An arginine on a loop stands apart at this site, where every other target residue lies in a helix. The target is a maleylpyruvate isomerase N-terminal domain-containing protein from Micrococcales, possibly just one domain of it, and the binder is a nanobody. All structures and binding outcomes here are computed, and none is measured.

Target: MTEHASQLCRQAQARLMHRVVQLTDKDIRSPSLLPDWTVGHVLTHLARNADAHSRRLSGALHGRDVPKYESGQEQRRNEIQEGSTRSAREIIADLNVSMSHLEEIFTQCTSSRVA

Starting nanobody: QVQLQESGGGLVQAGGSLRLSCTYSGQRISRLSMGWFRQAPGKERETVATIDAGGLFTQYADAVKGRFTISRDNAKDTVYLEMNSLKPEDTAVYYCASKDIRYSKRGFDNWGQGTQVTVSS

In silico complex, binder last:
Amino acid sequence: MTEHASQLCRQAQARLMHRVVQLTDKDIRSPSLLPDWTVGHVLTHLARNADAHSRRLSGALHGRDVPKYESGQEQRRNEIQEGSTRSAREIIADLNVSMSHLEEIFTQCTSSRVA
Amino acid sequence: QVQLQESGGGLVQAGGSLRLSCTYSGQRISRLSMGWFRQAPGKERETVATIDAGGLFTQYADAVKGRFTISRDNAKDTVYLEMNSLKPEDTAVYYCASKDIRYSKRGFDNWGQGTQVTVSS
């Protein structure tokens, strides 16, 4: 992971958060472009994806292979469905923390490669 | 032993200030919304202030707006309540509490033991 790629990721995450922090509860319940998903589903999904990338990247940083997906599609679907029912502020805060954590791991990757 | 631990309470004269601290041992607070609550004798526990996990959103009870400030220091796993312009009505046991923002269908579900704040006339 290069320093340039890490900086671009931070900028993209900041741009996303700038757009989503003002969403209301009404906005969160609005339909998305994905069938049967609201905006709340999409944002919850993004937060869980950031967590998954953090686990994989942290594993790679410590010399472990990322395991392939074995199960949990129904559990993941249920987690997204349940997460989508939270308030806008809860979903936004969840996304902010998940993306900040991923950014922190990217920083560790650039520091380790310099060393 | 996962514990929220409040400190900084005490006796203070009206118009004075106190700073409460709450430290979470054994777990990071980075994914936790944190809050300060208070309970005066004979009254129900009430929300004083909350701060979300990333610090994006804070909320204050009307009675404390402009006088109290909640903040967090995730590096120290600590949340603070700066209390200024204290009034006798602020006398209560103050509690720190947390909830995980990923699963928060219910309110705050992890609570400290509380610290007494007494504001004299």
């Amino acid at each position: 992971m290069t320093e340039h790629a890490s900086q671009l990721c931070r900028q993209a995450q900041a741009r996303l958060m700038h757009r989503v922090v003002q969403l209301t509860d009404k906005d969160i319940r609005s339909p998305s472009l994905l069938p049967d998903w609201t905006v709340g589903h999409v944002l919850t999904h993004l937060a869980r994806n950031a967590d998954a990338h953090s686990r994989r990247l942290s594993g790679a940083l410590h010399g472990r292979d990322v395991p392939k997906y074995e199960s949990g599609q129904e559990q993941r679907r249920n987690e997204i469905q349940e997460g989508s029912t939270r308030s806008a502020r809860e979903i936004i805060a969840d996304l902010n923390v998940s993306m900040s954590h991923l950014e922190e791991i990217f920083t560790q990757c650039t520091s380790s490669r310099v060393a | 032993q996962v514990q929220l631990q409040e400190s900084g309470g005490g006796l203070v004269q009206a118009g004075g200030s106190l700073r409460l601290s709450c430290t979470y041992s054994g777990q990071r607070i980075s994914r936790l919304s944190m809050g300060w609550f208070r309970q005066a004798p004979g009254k129900e526990r009430e929300t004083v202030a909350t701060i979300d996990a990333g610090g994006l959103f804070t909320q204050y009870a009307d009675a404390v707006k402009g006088r109290f400030t909640i903040s967090r220091d995730n590096a120290k796993d600590t949340v603070y309540l700066e209390m200024n312009s204290l009034k006798p009505e602020d006398t209560a046991v103050y509690y720190c509490a947390s909830k995980d923002i990923r699963y928060s269908k219910r309110g705050f579900d992890n609570w400290g033991q509380g610290t007494q704040v007494t504001v004299s006339s």

Numbering runs sequentially along each chain, without an antibody scheme. The loop arginine is the target's Arg86. Replacements are always in the nanobody, and each mutant is built on and compared with the reference, the best design so far.

## Mutant 1: positions 56 and 104

With asparagine in place of Leu56 and glutamine in place of Ser104, predicted affinity decreases sharply. In the reference, CDR2's Leu56 rests against target Asn96 and CDR3's Ser104 grazes target Glu90. The mutant has no reliable pose, leaving the cause open.

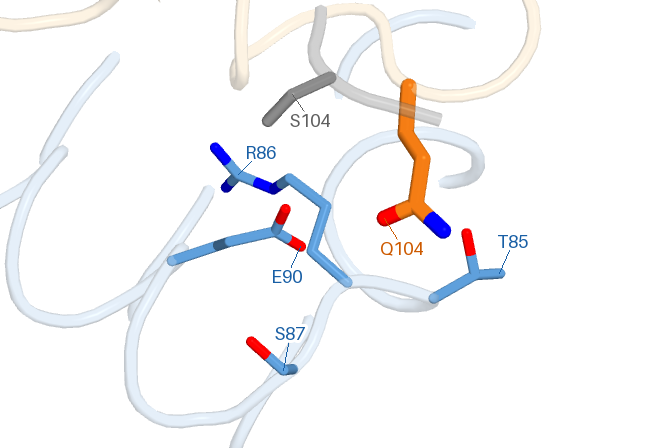
Glutamine in place of Ser104 near target Thr85, Arg86, Ser87 and Glu90, with the old side chain gray, the new one orange and the target blue. The close-ups each come from a single predicted structure, whose polar contacts are dashed; the description keeps to bonds found in a majority of the models.

## Mutant 2: positions 52 and 104

Asparagine in place of Asp52 and lysine in place of Ser104 are strongly disfavored by the calculation. CDR2's Asp52 lies against target Ala93 in the reference. Lysine could in principle pair with target Glu90, but no dependable complex emerges.

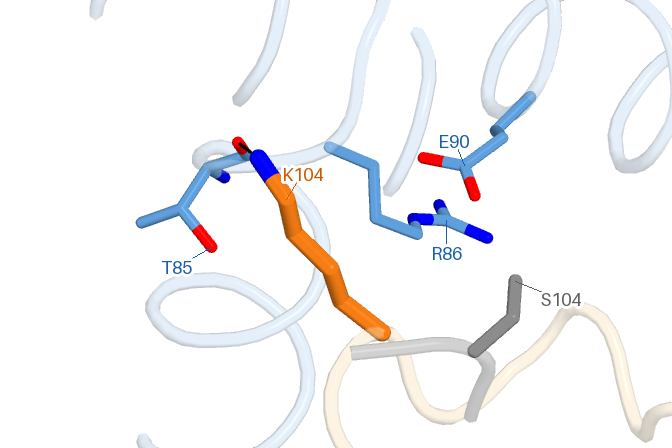
Lysine in place of Ser104, with target Thr85, Arg86 and Glu90.

## Mutant 3: positions 52, 105 and 106

Leucine in place of Asp52, arginine in place of Lys105 and alanine in place of Arg106 give a design predicted to bind more tightly. It becomes the reference.

Where aspartate meets only target Ala93, leucine also packs against Arg89 and Glu90, and the nanobody's Ile101 gains contact with Glu90. A nonpolar side chain plausibly suits the alanine and the carbon stems of its charged neighbors. In CDR3, position 105 still just brushes target Thr85 and position 106 remains without a steady partner. The contacts point to leucine, though it is not tested alone.

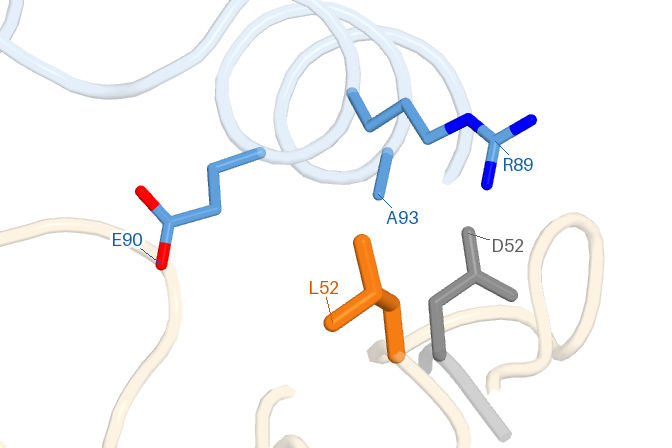
Leucine in place of Asp52, with target Arg89, Glu90 and Ala93.

## Mutant 4: positions 52, 54 and 101

Glycine in place of Leu52, arginine in place of Gly54 and glutamate in place of Ile101 make for a much weaker expected binder. No pose is trustworthy. Glycine gives up leucine's packing, and arginine adds bulk where Gly54 skims target Asn96 and Val97. Ile101 packs against target Glu90, Ala93 and Asp94, so glutamate there may be repelled by the two acids.

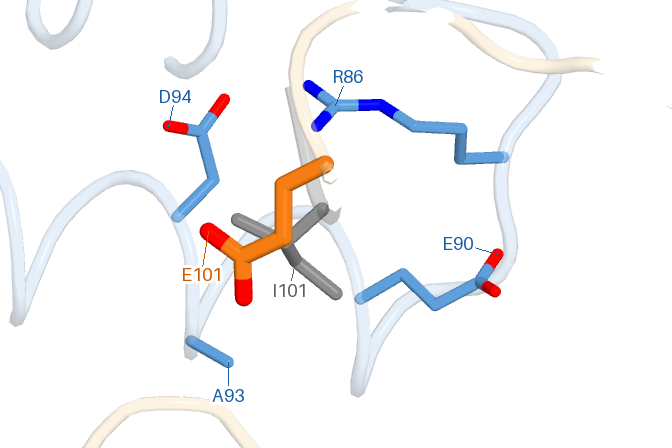
Glutamate in place of Ile101, overlaid on the reference pose, with target Arg86, Glu90, Ala93 and Asp94.

## Mutant 5: positions 56 and 101

The mutant with arginine in place of Leu56 and phenylalanine in place of Ile101 is far inferior by the score. Both enlarge side chains that already sit against the target helix. Crowding is conceivable, but the pose is too uncertain to tell.

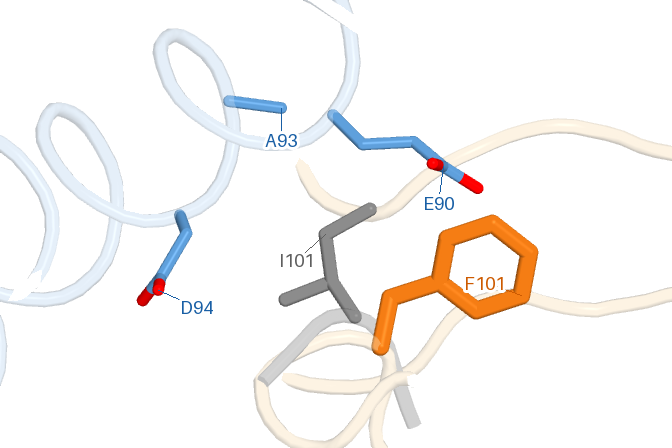
Phenylalanine in place of Ile101, with target Glu90, Ala93 and Asp94.

## Mutant 6: positions 31, 56 and 103

Predicted affinity falls steeply with glycine in place of Arg31, valine in place of Leu56 and phenylalanine in place of Tyr103. The model finds no convincing placement. CDR1's Arg31, despite the like charge of nearby target Arg48, forms a salt bridge with target Asp51 and a hydrogen bond to Ser98. Glycine can supply neither, a likelier cost than altering Tyr103, which only grazes target Glu82 and Arg86.

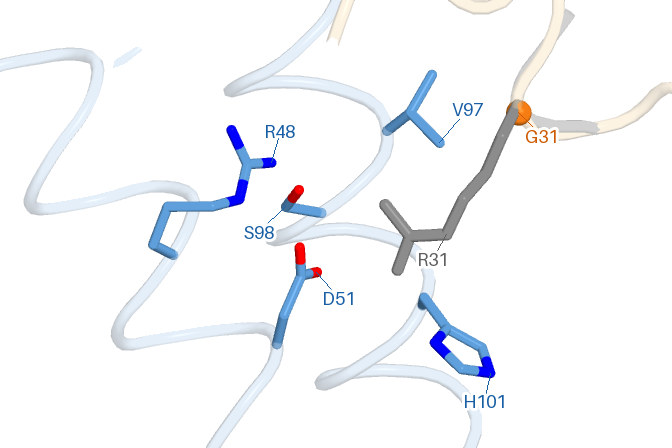
Glycine in place of Arg31, overlaid on the reference pose, with target Arg48, Asp51, Val97, Ser98 and His101.

## Mutant 7: positions 31, 56 and 101

Tyrosine in place of Arg31, isoleucine in place of Leu56 and phenylalanine in place of Ile101 are heavily disfavored by the calculation. Tyrosine trades arginine's bonds for packing against target Val97 and His101 and a hydrogen bond to that histidine. The other two keep their partners, including position 101's backbone hydrogen bond to target Arg86. The lost salt bridge may matter, but so may the altered shapes.

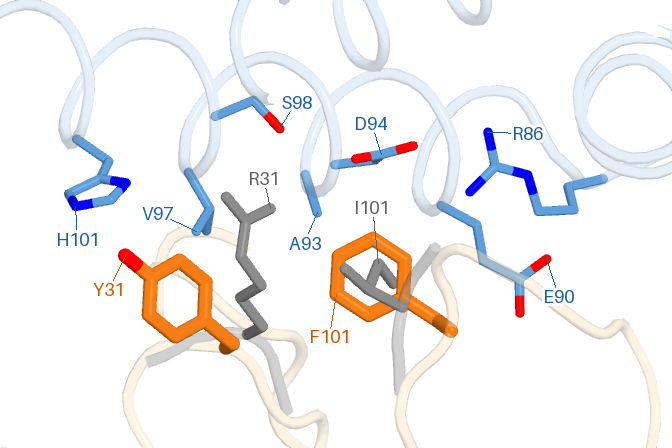
Tyrosine in place of Arg31 and phenylalanine in place of Ile101, with target Arg86, Glu90, Ala93, Asp94, Val97, Ser98 and His101.

## Mutant 8: positions 52 and 101

With aspartate in place of Leu52 and valine in place of Ile101, the nanobody is predicted to bind far more weakly. Aspartate again reaches only target Ala93. The shorter valine keeps the backbone bond and target Asp94 but loses Glu90 and Ala93. Thinner packing over this patch probably outweighs Arg31's new contact with target Val97.

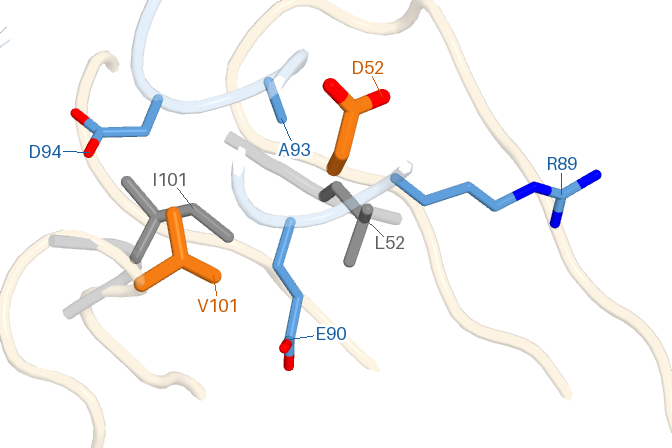
Valine in place of Ile101 and aspartate in place of Leu52, with target Arg89, Glu90, Ala93 and Asp94.

## Mutant 9: positions 56 and 105

Glycine in place of Leu56 and tyrosine in place of Arg105 bring a large decrease in predicted affinity. Tyrosine picks up target Glu82, but glycine loses Asn96. The nanobody's Phe57 also leaves target Ile92, and its Ile101 leaves Ala93, suggesting a looser fit along the helix.

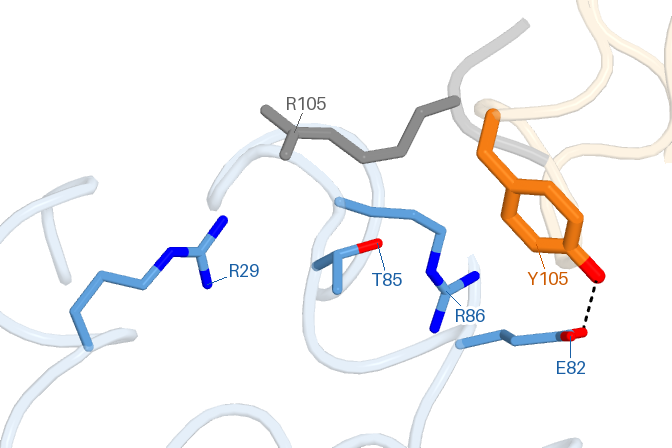
Tyrosine in place of Arg105, with target Arg29, Glu82, Thr85 and Arg86.

## Mutant 10: positions 57 and 58

A much weaker binder is expected from isoleucine in place of Phe57 and serine in place of Thr58. The CDR2 phenylalanine spans target Arg89 and Ile92, whereas isoleucine reaches only Arg89. Serine drops threonine's faint contact with that arginine, and Leu56 slips off target Asn96. The broad ring may help seat the whole loop.

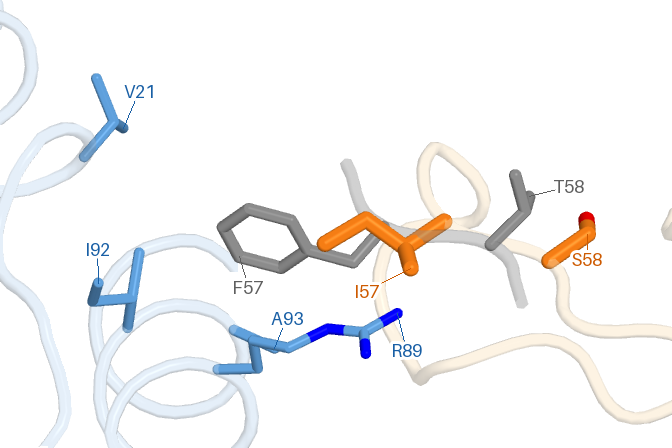
Isoleucine in place of Phe57 and serine in place of Thr58, with target Val21, Arg89, Ile92 and Ala93.

## Mutant 11: positions 31 and 102

Histidine in place of Arg31 and tyrosine in place of Arg102 are inferior by the score. Tyrosine keeps CDR3's packing against target Arg48 and adds Asp94. Histidine, shorter and mostly uncharged, makes no lasting contact, so the missing bonds to target Asp51 and Ser98 are the likelier cause.

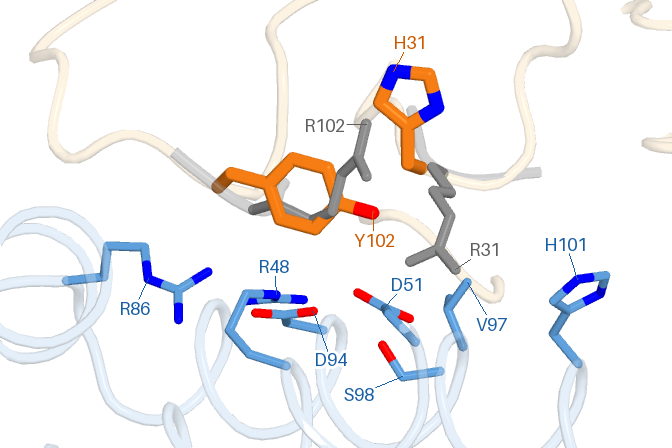
Tyrosine in place of Arg102 and histidine in place of Arg31, with target Arg48, Asp51, Arg86, Asp94, Val97, Ser98 and His101.

## Mutant 12: positions 104 and 105

With alanine in place of Ser104 and threonine in place of Arg105, predicted affinity increases, and both are carried into the reference. Serine brushes target Arg86, while alanine lightly touches Glu82, Thr85 and Arg86. Threonine gives up arginine's marginal contact with Thr85. Such faint changes do not explain the gain.

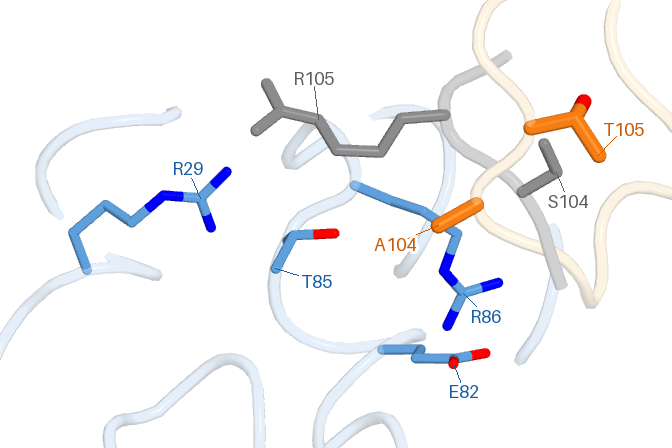
Alanine in place of Ser104 and threonine in place of Arg105, with target Arg29, Glu82, Thr85 and Arg86.

## Mutant 13: positions 56 and 57

The calculation disfavors proline in place of Leu56 and alanine in place of Phe57. Proline loses target Asn96, and alanine leaves Ile92 and scarcely reaches Arg89. The nanobody's Arg28 gains target His101, but Arg31, Leu52 and Ile101 lose target Ser98, Glu90 and Ala93, respectively. This again suggests that CDR2 packing supports contacts elsewhere.

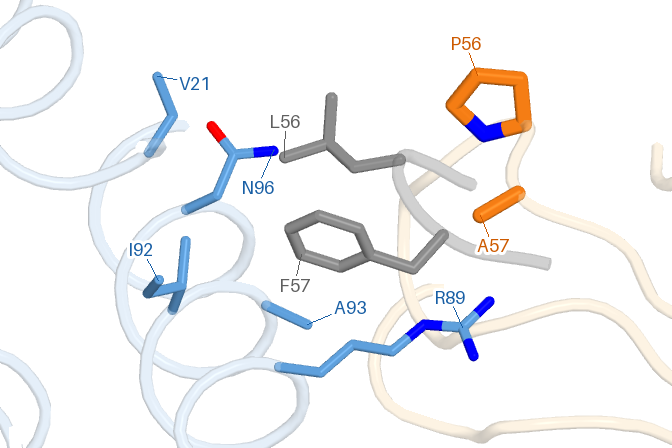
Alanine in place of Phe57 and proline in place of Leu56, with target Val21, Arg89, Ile92, Ala93 and Asn96.

## Mutant 14: positions 56 and 101

Isoleucine in place of Leu56 and phenylalanine in place of Ile101 yield a mutant predicted to bind much more weakly. Isoleucine retains target Asn96, while the ring exchanges Glu90 for Val97. Arg31 loses its bond to target Ser98, and Arg102 brings its charge near target Arg48. This pair is costly even with Arg31 present, so tyrosine need not explain mutant 7.

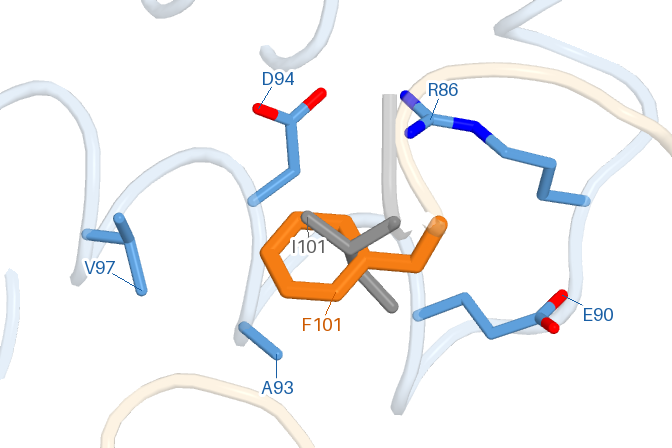
Phenylalanine in place of Ile101, with target Arg86, Glu90, Ala93, Asp94 and Val97.

## Mutant 15: positions 53, 101 and 104

Proline in place of Ala53, leucine in place of Ile101 and serine in place of Ala104 prove far inferior by the score. Proline skims target Ala93 and Val97 as alanine does, serine makes no steady contact, and Arg31 gains target Val97. Leucine keeps the backbone bond and target Glu90 but loses Ala93 and Asp94, hinting that branching matters as well as size.

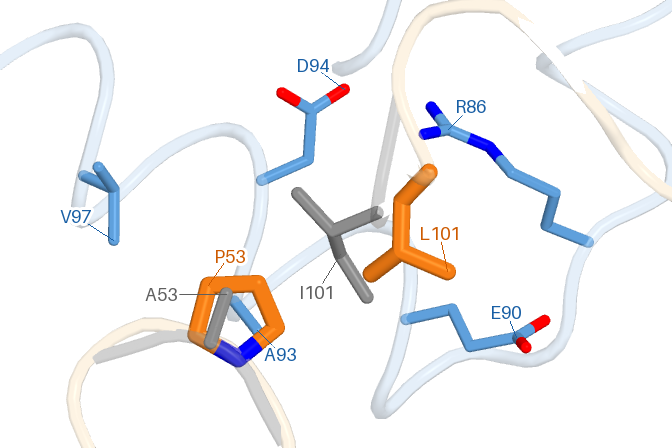
Leucine in place of Ile101 and proline in place of Ala53, with target Arg86, Glu90, Ala93, Asp94 and Val97.

## Mutant 16: positions 99 and 103

Predicted affinity drops greatly with tyrosine in place of Lys99 and aspartate in place of Tyr103. No credible pose results. Tyrosine cannot reproduce the CDR3 lysine's salt bridge with target Glu90, a plausible cost, though the effect of changing Tyr103, which brushes target Arg86, cannot be separated.

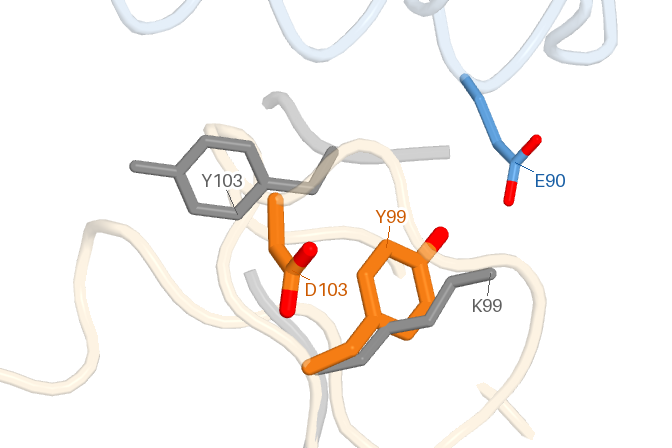
Tyrosine in place of Lys99 and aspartate in place of Tyr103, overlaid on the reference pose, with target Glu90.

## What the predictions favor

Mutant 12 is the best design overall, with a confidently modelled interface and far higher predicted affinity than the start. It carries Leu52, Ala104, Thr105 and Ala106.

Final nanobody: QVQLQESGGGLVQAGGSLRLSCTYSGQRISRLSMGWFRQAPGKERETVATILAGGLFTQYADAVKGRFTISRDNAKDTVYLEMNSLKPEDTAVYYCASKDIRYATAGFDNWGQGTQVTVSS

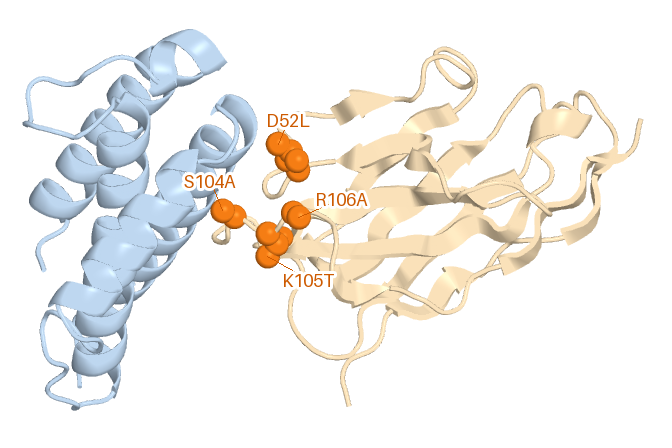
The final complex, with the target pale blue, the nanobody pale orange and side chains that differ from the start as orange spheres.

Because replacements always come in groups, each preference is an inference. The predictions favor nonpolar packing along the target helix: Leu52 over Arg89, Glu90 and Ala93, Leu56 on Asn96, and an aromatic Phe57 across Arg89 and Ile92. Isoleucine suits position 101, covering target Glu90, Ala93 and Asp94 while its backbone bonds to Arg86. Long, positive side chains flank this packing, with Arg31 pairing with target Asp51 and Lys99 with Glu90, while Arg102 rests on target Arg48. Small residues suffice at nanobody positions 104 to 106.

The calculation argues against removing either salt bridge, putting acids at position 52 or 101, or shrinking Phe57. Even conservative replacements of Leu56 and Ile101 appear only in disfavored mutants.